Scientist: The target is a bacterial putative toxin-antitoxin system toxin component of the PIN family: MAKIVIDANVLISAAYGGVPLDAVSRAFSTGEVFLSPSVIEEIDATIRRLSSKIGEEKTGYLLTLWKRFQSHCTILLPREKAAICRDPKDDAYLHLCIAARADFLVTGDKDLLAVHPGSVAVLPVGLKIVTPRRFLELPRNR

The starting nanobody, numbered sequentially like the target, is: EVQLVESGGGVVQPGGSLRLSCVASRIISSNYQIAWYRQTPGNQRDWLATIAFLDLTLYADSVKGRFTVSRDNAKNTVYLQMNSLRPEDTALYYCRDYFSDYWGQGTLVTVSS

The predicted pose of the binder on its target:
């Protein structure tokens, strides 16, 4: 059973359907999805920043859906705090990957996609940092 | 574009039950978010319930405990089971994708003696 971390923009996009939704659905059907307090805070903040674009009603709906989504995830407390990425908020996802011994980080973020796991000693061996589309191209049972 | 068609409305006495159906015009992913709304004359449509991906369900406080949303993927259908109906539940009921701008014709529910 694969161990999977999903970034905020993929989760938010999944509410609107399409490839992100298919990837999130695959992650829950084939693996275990992880969160941490820092990642939860980042996702919460990202949804709240949408209020000026989509309005308070749709933002509130996304926050409610996000709360329900969390009950399907495993919550971990990462101990690793190393700076890995240019943007510190992206490090929260990598710290979670270390704690979970993640097999996949599903993201569209170019800074995260540019991280080569083999060049960062603290990252799990075999971690694949992939887009939602690339994740769907992989065999279902990995 | 997927069209959603509501059915199952009718006349029922207070305390009664009805089950509404929301049928897609073609096969859609079971991951689509389908929401139920209702509208009384002179008012805006009120959101009631949603079934979302992972079969997560959300309910408005006004119907929580009385209404249940469910999905039958084999029939491309979402249901709204309405129990303990009250006269104030009298309305035109709609289903749609939560983020869509499409509204169907709706199905009328009348709760009266």
């Amino acid at each position: 059973m694969a161990k999977i971390v999903i970034d905020a923009n993929v989760l938010i996009s999944a509410a609107y359907g399409g490839v992100p939704l298919d990837a999130v659905s695959r992650a829950f059907s084939t693996g275990e999805v992880f969160l941490s307090p820092s990642v939860i805070e980042e996702i919460d903040a990202t949804i709240r920043r949408l209020s000026s674009k989509i309005g308070e009603e749709k933002t509130g709906y996304l926050l409610t859906l996000w709360k329900r989504f969390q009950s399907h995830c495993t919550i971990l407390l990462p101990r690793e705090k190393a700076a890995i990425c240019r943007d510190p908020k992206d490090d929260a996802y990598l710290h979670l990957c270390i704690a979970a011994r993640a097999d996949f980080l599903v993201t569209g973020d170019k800074d995260l996609l540019a991280v080569h796991p083999g060049s960062v000693a603290v990252l799990p061996v075999g971690l694949k940092i992939v887009t939602p589309r690339r994740f769907l191209e992989l065999p279902r049972n990995r | 574009e997927v069209q959603l068609v509501e059915s199952g409305g009718g006349v029922v006495q207070p305390g009664g039950s009805l089950r509404l159906s929301c049928v897609a015009s073609r096969i859609i992913s079971s991951n689509y978010q389908i929401a139920w709304y209702r509208q009384t004359p002179g008012n805006q449509r009120d959101w009631l319930a949603t079934i979302a991906f992972l079969d997560l369900t959300l309910y408005a406080d006004s119907v929580k405990g009385r209404f249940t949303v469910s999905r039958d993927n084999a029939k491309n259908t979402v249901y709204l089971q309405m129990n303990s109906l009250r006269p104030e539940d009298t309305a035109l009921y709609y289903c749609r994708d939560y983020f869509s701008d499409y509204w169907g014709q709706g199905t009328l529910v009348t709760v009266s003696s």

Colleague: Every structure, gain and loss discussed here is a computational estimate, not a measurement.

Scientist: What does Ser29Ile+Gln33Ala, in the binder's CDR1, do in the first trial?

Colleague: It is strongly disfavored by the calculation, and no reliable pose emerges. In the parent, Ser29 has no steady contact, while Gln33 rests against the target's Ala15 and Tyr61, hydrogen bonding to the former's backbone and to the latter. Alanine's side chain cannot make those bonds, though either mutation could be responsible.

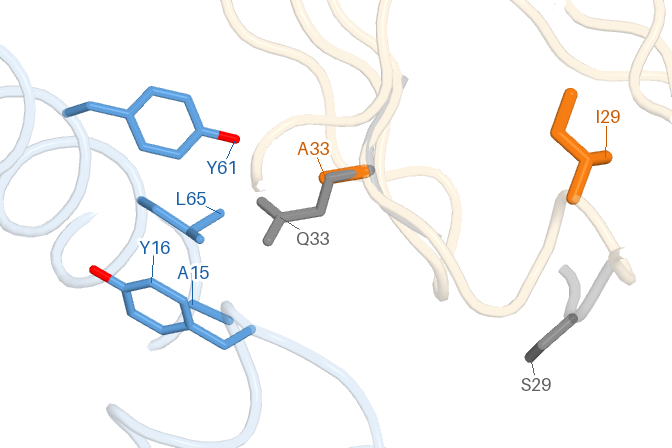
Ser29Ile+Gln33Ala overlaid on the parent's pose near target Ala15 and Tyr61, with old side chains gray, new ones orange and target residues blue. Only one of the repeated predictions is pictured each time, with dashes for its possible hydrogen bonds; only those that persist from model to model count as bonds in the text.

Scientist: What about Tyr98Leu, in CDR3?

Colleague: The calculation strongly disfavors it. Tyr98 lies against the target's Tyr61, and with leucine the binder cannot be placed confidently. A flat aromatic ring probably suits that neighbor better than a branched aliphatic group.

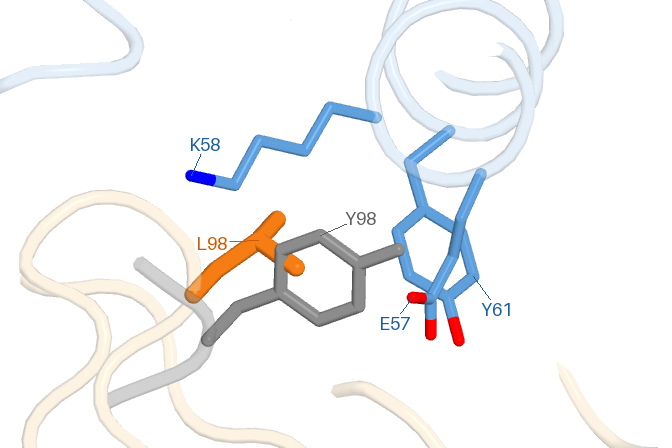
Tyr98Leu beside target Glu57, Lys58 and Tyr61.

Scientist: And Asn31Arg+Leu54Phe, across CDR1 and CDR2?

Colleague: That pair is disfavored, with an uncertain pose. Asn31 touches the target's Leu21 and hydrogen bonds to its Ser25, while Leu54 meets its Phe28 and Phe69. Both replacements are bulkier, and arginine may be too long to keep that bond, but their effects cannot be separated.

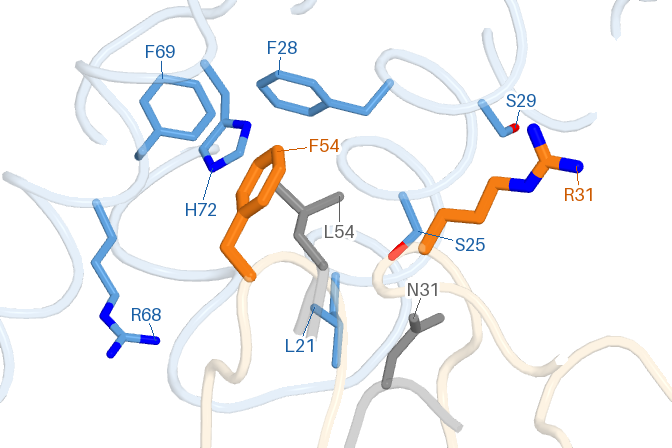
Asn31Arg+Leu54Phe near target Leu21, Ser25, Phe28 and Phe69.

Scientist: How does Leu58Val+Tyr98Phe, in CDR2 and CDR3, fare?

Colleague: It is disfavored by the calculation. The parent's Leu58 reaches target Tyr61, Thr64, Leu65 and Arg68 along a helix, and Tyr98 also leans on Tyr61. Shorter valine might cover less of that surface, but there is no dependable pose to check.

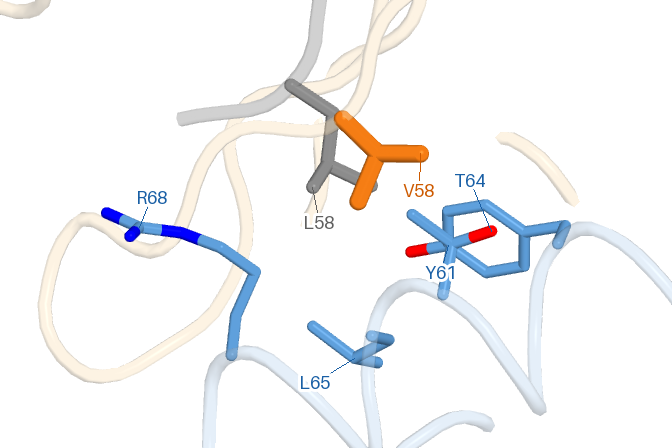
Leu58Val beside target Tyr61, Thr64, Leu65 and Arg68.

Scientist: What happens with Ala52Gly+Tyr98Phe, in the same loops?

Colleague: This is favored and becomes the parent. Ala52 only grazes target Tyr61 and Leu65, and glycine grazes just Tyr61. Phe98 sheds the hydroxyl, keeps a ring against Tyr61, and adds the target's Glu57 and Lys58. Elsewhere, binder Tyr32 gains a hydrogen bond to the target's Gly18 backbone, while bonds from Gln33 to target Ala15 and from Thr57 to target Arg68 disappear. Glycine may let CDR2 settle differently, though neither mutation can take sole credit.

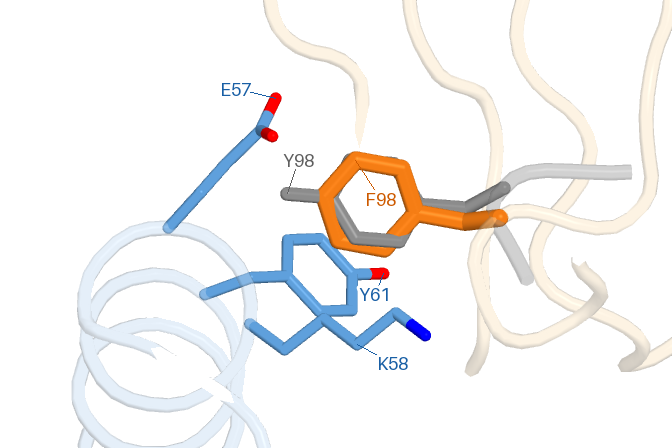
Tyr98Phe beside target Glu57, Lys58 and Tyr61.

Scientist: On that parent, what does Leu56Val do in CDR2?

Colleague: It is strongly disfavored, leaving the pose unresolved. Leu56 spans the target's Tyr61, Thr64, Leu65 and Arg68. Valine is also hydrophobic, but shorter and branched nearer the backbone, so shape seems to matter in this parent.

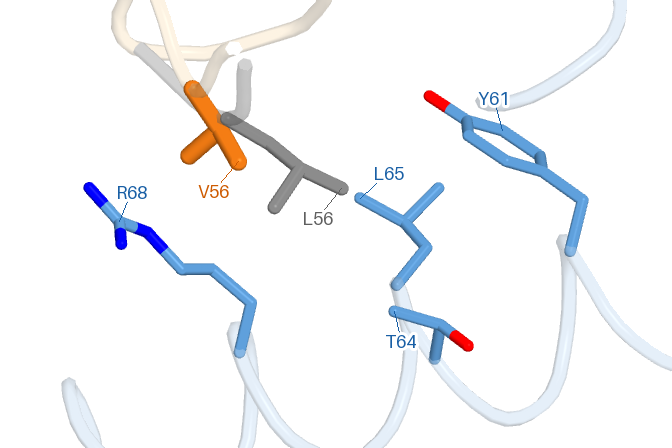
Leu56Val overlaid on the parent's pose near target Tyr61, Thr64, Leu65 and Arg68.

Scientist: And Tyr32Arg+Phe98Asn, in CDR1 and CDR3?

Colleague: The calculation disfavors it by a wide margin and finds no convincing placement. Besides its bond to target Gly18, Tyr32 covers the target's Gly17 and Leu21, while Phe98 meets its Glu57, Lys58 and Tyr61. Trading both rings for charged or polar groups plausibly sacrifices that packing.

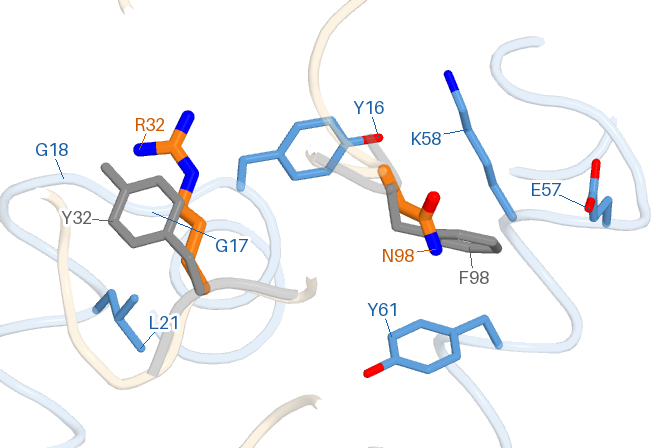
Tyr32Arg+Phe98Asn overlaid on the parent's pose near target Gly17, Gly18, Leu21, Lys58 and Tyr61.

Scientist: What about Leu54Trp, in CDR2?

Colleague: It is favored by the calculation and carried forward. In the parent, Leu54 touches target Phe28, Arg68 and His72, with a backbone hydrogen bond to Arg68. Tryptophan keeps all of these and adds Phe69, suggesting that its broad ring fills this aromatic patch better. The binder's framework Trp47 also reaches target Glu57, and its Phe53 backbone bonds to target Tyr61. The gain comes despite Tyr32 leaving the target's glycines and binder Arg96 approaching the similarly charged target Lys58.

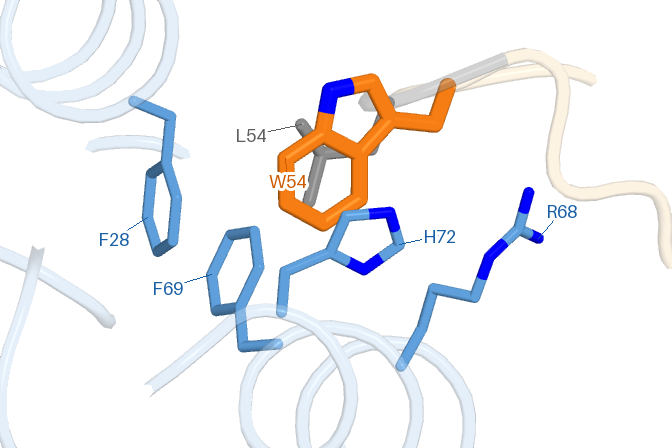
Leu54Trp beside target Phe28, Arg68, Phe69 and His72.

Scientist: How does the adjacent pair Phe53Ile+Trp54Phe come out?

Colleague: Strongly disfavored. Phe53 sits among the target's Leu21, Val24, Ser25, Leu65 and Phe69, whereas isoleucine retains only Leu65 and loses the backbone bond to Tyr61. Phe54 keeps tryptophan's partners, so the contacts point toward position 53 without proving it responsible.

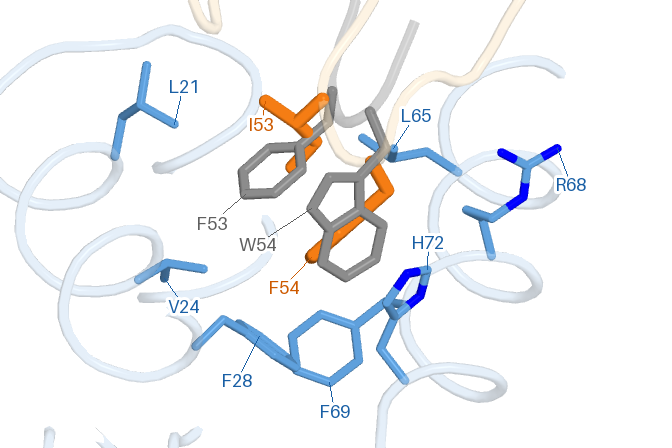
Phe53Ile+Trp54Phe near target Leu21, Val24, Phe28, Leu65 and Phe69.

Scientist: And Phe53Ile+Leu56Val?

Colleague: The calculation disfavors it. Ile53 holds target Leu21 and Leu65 but misses Val24, Ser25 and Phe69, perhaps underfilling the site. Val56 keeps leucine's partners and adds target Arg68, so valine can be accommodated here. Binder Asn31 and Gln33 also lose their hydrogen bonds to target Ser25 and Tyr61.

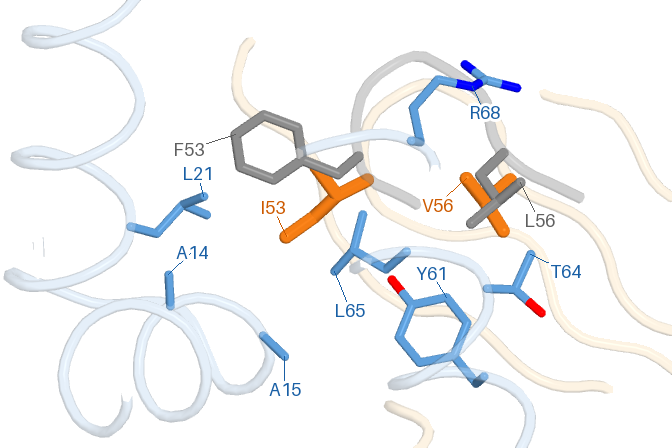
Phe53Ile+Leu56Val near target Leu21, Tyr61, Thr64, Leu65 and Arg68.

Scientist: What does Thr57Ile+Leu58Val do, further along CDR2?

Colleague: It is favored, and both mutations join the parent. Position 57 has no steady target contact before or after, and Val58 meets target Tyr61 and Thr64 just as leucine does. Binder Phe53 gains target Ala14 but loses its backbone bond to Tyr61, so the contacts do not clearly explain the gain. Val58 and Phe98, disfavored together in the starting design, now coexist, which suggests that their surroundings matter.

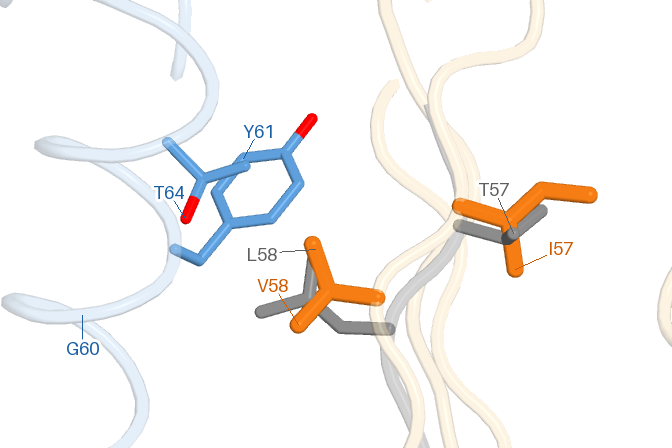
Thr57Ile+Leu58Val near target Gly60, Tyr61 and Thr64.

Scientist: What about Phe53Ser+Leu56Asn?

Colleague: That is heavily disfavored, with no trustworthy pose. Phe53 now nestles among target Ala14, Leu21, Val24, Leu65 and Phe69, and Leu56 lies along target Thr64, Leu65 and Arg68. Small polar side chains are probably poor partners for this largely nonpolar surface.

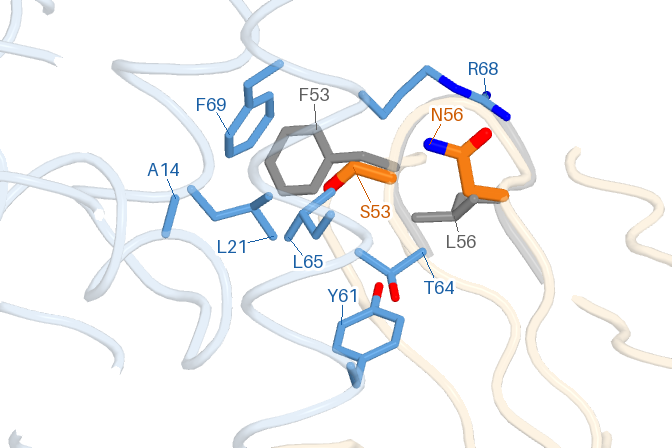
Phe53Ser+Leu56Asn overlaid on the parent's pose near target Ala14, Leu21, Leu65 and Phe69.

Scientist: And Ile28Asp+Trp54Phe, in CDR1 and CDR2?

Colleague: The calculation strongly disfavors it. Binder position 28 makes no steady contact in either form. Phe54 keeps target Phe28, Arg68 and Phe69 and gains a backbone bond to Arg68, but loses His72. The binder's Asn31 hydrogen bond and Val58 packing also vanish. The smaller ring, an indirect effect of the new charge, or both could contribute.

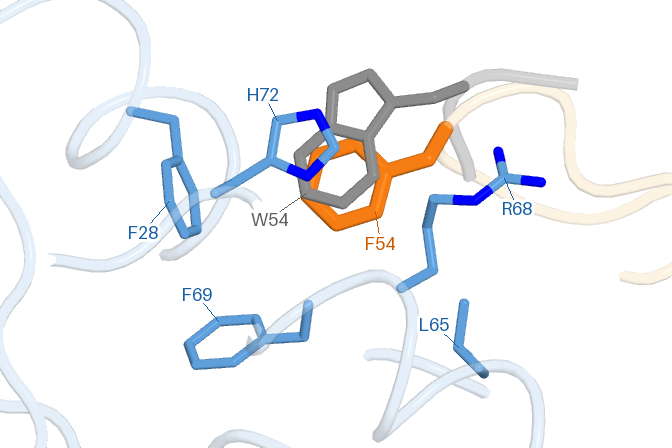
Trp54Phe beside target Phe28, Arg68, Phe69 and His72.

Scientist: How does Asn31Arg+Trp54Phe fare?

Colleague: It is disfavored. Arg31 gives up the hydrogen bond to target Ser25 and merely brushes Leu21. Phe54 keeps tryptophan's partners, but neighboring Phe53 loses target Ala14 and Leu21. A short amide may suit position 31 better, although this trial does not isolate it.

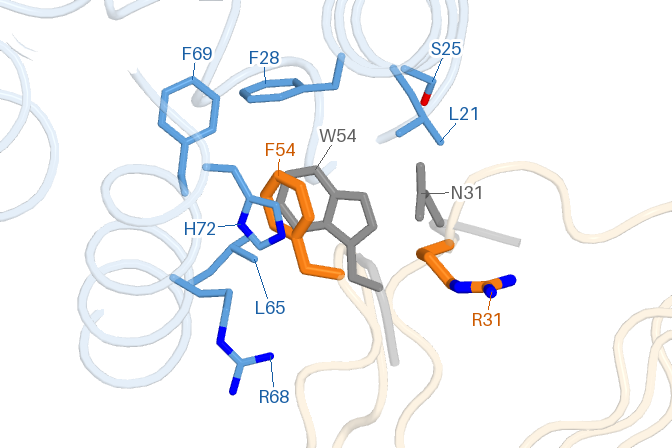
Asn31Arg+Trp54Phe near target Leu21, Ser25, Phe28 and His72.

Scientist: What happens with Gln33Tyr+Phe98Gln, in CDR1 and CDR3?

Colleague: It is strongly disfavored by the calculation, and the placement is uncertain. In this parent, Gln33 hydrogen bonds to the target's Ala15 backbone and Tyr61, while Phe98 presses on its Lys58 and Tyr61. An amide and a ring remain, but apparently they cannot trade places.

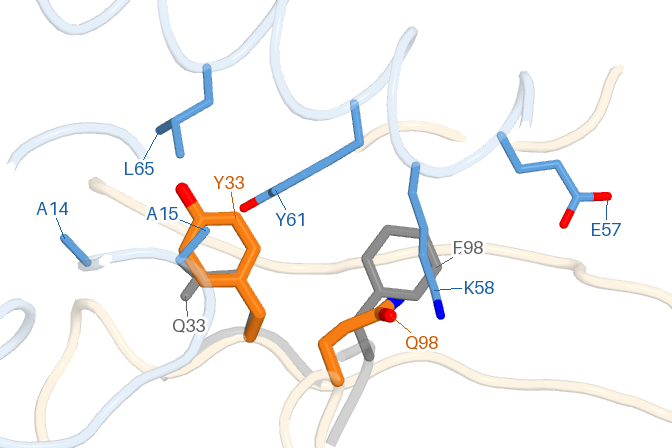
Gln33Tyr+Phe98Gln overlaid on the parent's pose near target Ala15, Lys58 and Tyr61.

Scientist: And Gln33Met+Phe99Leu, in those same loops?

Colleague: Strongly disfavored, without a reliable pose. Methionine approximates glutamine's size but lacks its hydrogen-bonding amide. Phe99 fits among target Ala15, Tyr16, Lys58, Tyr61 and Leu62, a space leucine may fill less well. Either loss could matter.

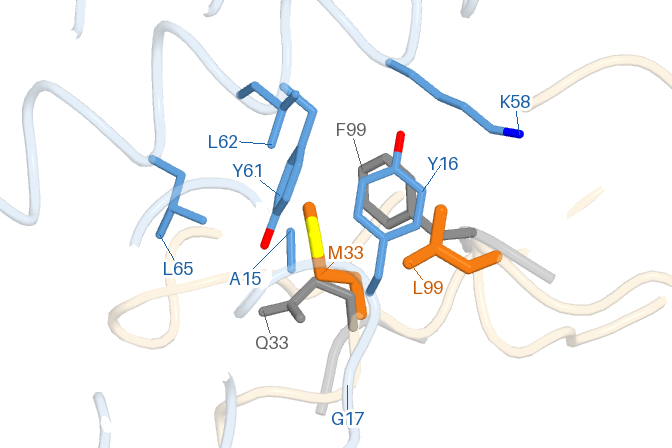
Gln33Met+Phe99Leu overlaid on the parent's pose near target Ala15, Tyr16, Tyr61 and Leu62.

Scientist: What does Ser29Leu do in CDR1?

Colleague: The calculation disfavors it sharply. The binder's Ser29 only skims target Leu21 and Ser25, and leucine makes no steady contact. Nearby, Asn31 loses its bond to target Ser25 and Tyr32 leaves target Leu21. Serine may therefore help shape the loop that presents those residues.

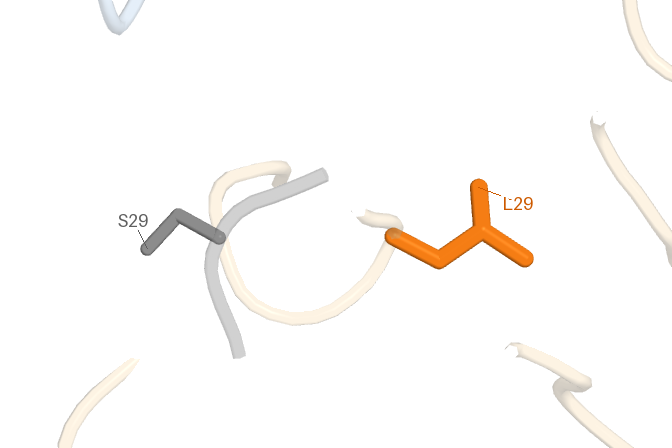
Ser29Leu, with the parent overlaid on the variant's pose and no target residue close enough to draw.

Scientist: And Leu56Phe+Phe99Leu, in CDR2 and CDR3?

Colleague: That swap is strongly disfavored and yields no credible pose. A ring might crowd Leu56's site against target Thr64, Leu65 and Arg68, while leucine might leave a gap where Phe99 meets target Tyr16, Tyr61 and Leu62. Staying hydrophobic does not appear sufficient.

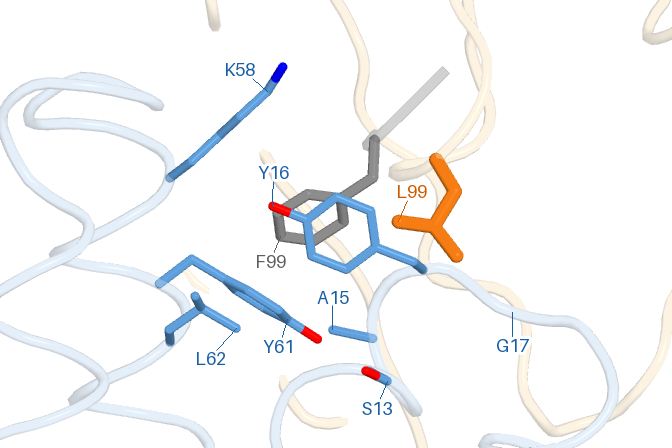
Phe99Leu overlaid on the parent's pose near target Ala15, Tyr16, Lys58, Tyr61 and Leu62.

Scientist: Which design comes out best overall?

Colleague: The one carrying Ala52Gly+Leu54Trp+Thr57Ile+Leu58Val+Tyr98Phe. It is strongly favored over the start, and its interface is confidently predicted. Its sequence is: EVQLVESGGGVVQPGGSLRLSCVASRIISSNYQIAWYRQTPGNQRDWLATIGFWDLIVYADSVKGRFTVSRDNAKNTVYLQMNSLRPEDTALYYCRDFFSDYWGQGTLVTVSS

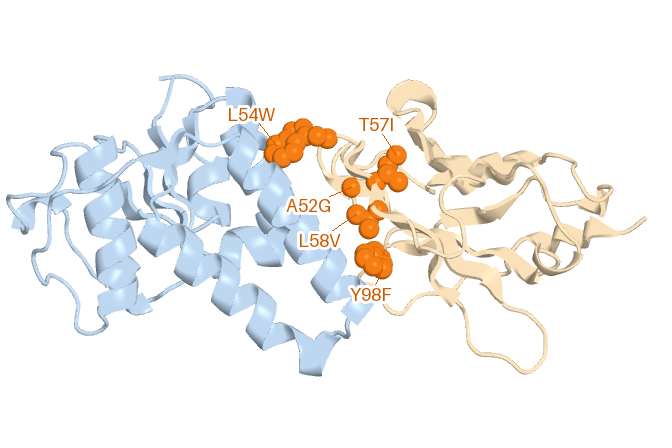
The final complex, with the target pale blue, the binder pale orange and side chains that differ from the start as orange spheres.

Scientist: So what does this target want from a binder?

Colleague: The predictions favor aromatic side chains against its helices: Phe53 in the hydrophobic patch around target Leu21, Leu65 and Phe69, Trp54 beside target Phe28 and His72, and Phe98 and Phe99 around target Lys58 and Tyr61. Single mutations support tryptophan at 54 and a ring at 98, while the case for 53 and 99 rests on paired changes and contacts. The binder's aliphatic Leu56 and Val58 cover the helix around target Thr64, and its Asn31 and Gln33 amides supply hydrogen bonds to target Ser25, the Ala15 backbone and Tyr61.

The predictions argue against shrinking those rings, making the hydrophobic positions polar, shortening Leu56, replacing the amides, or putting a bulky hydrophobic residue at binder position 29, even though its serine hardly meets the target.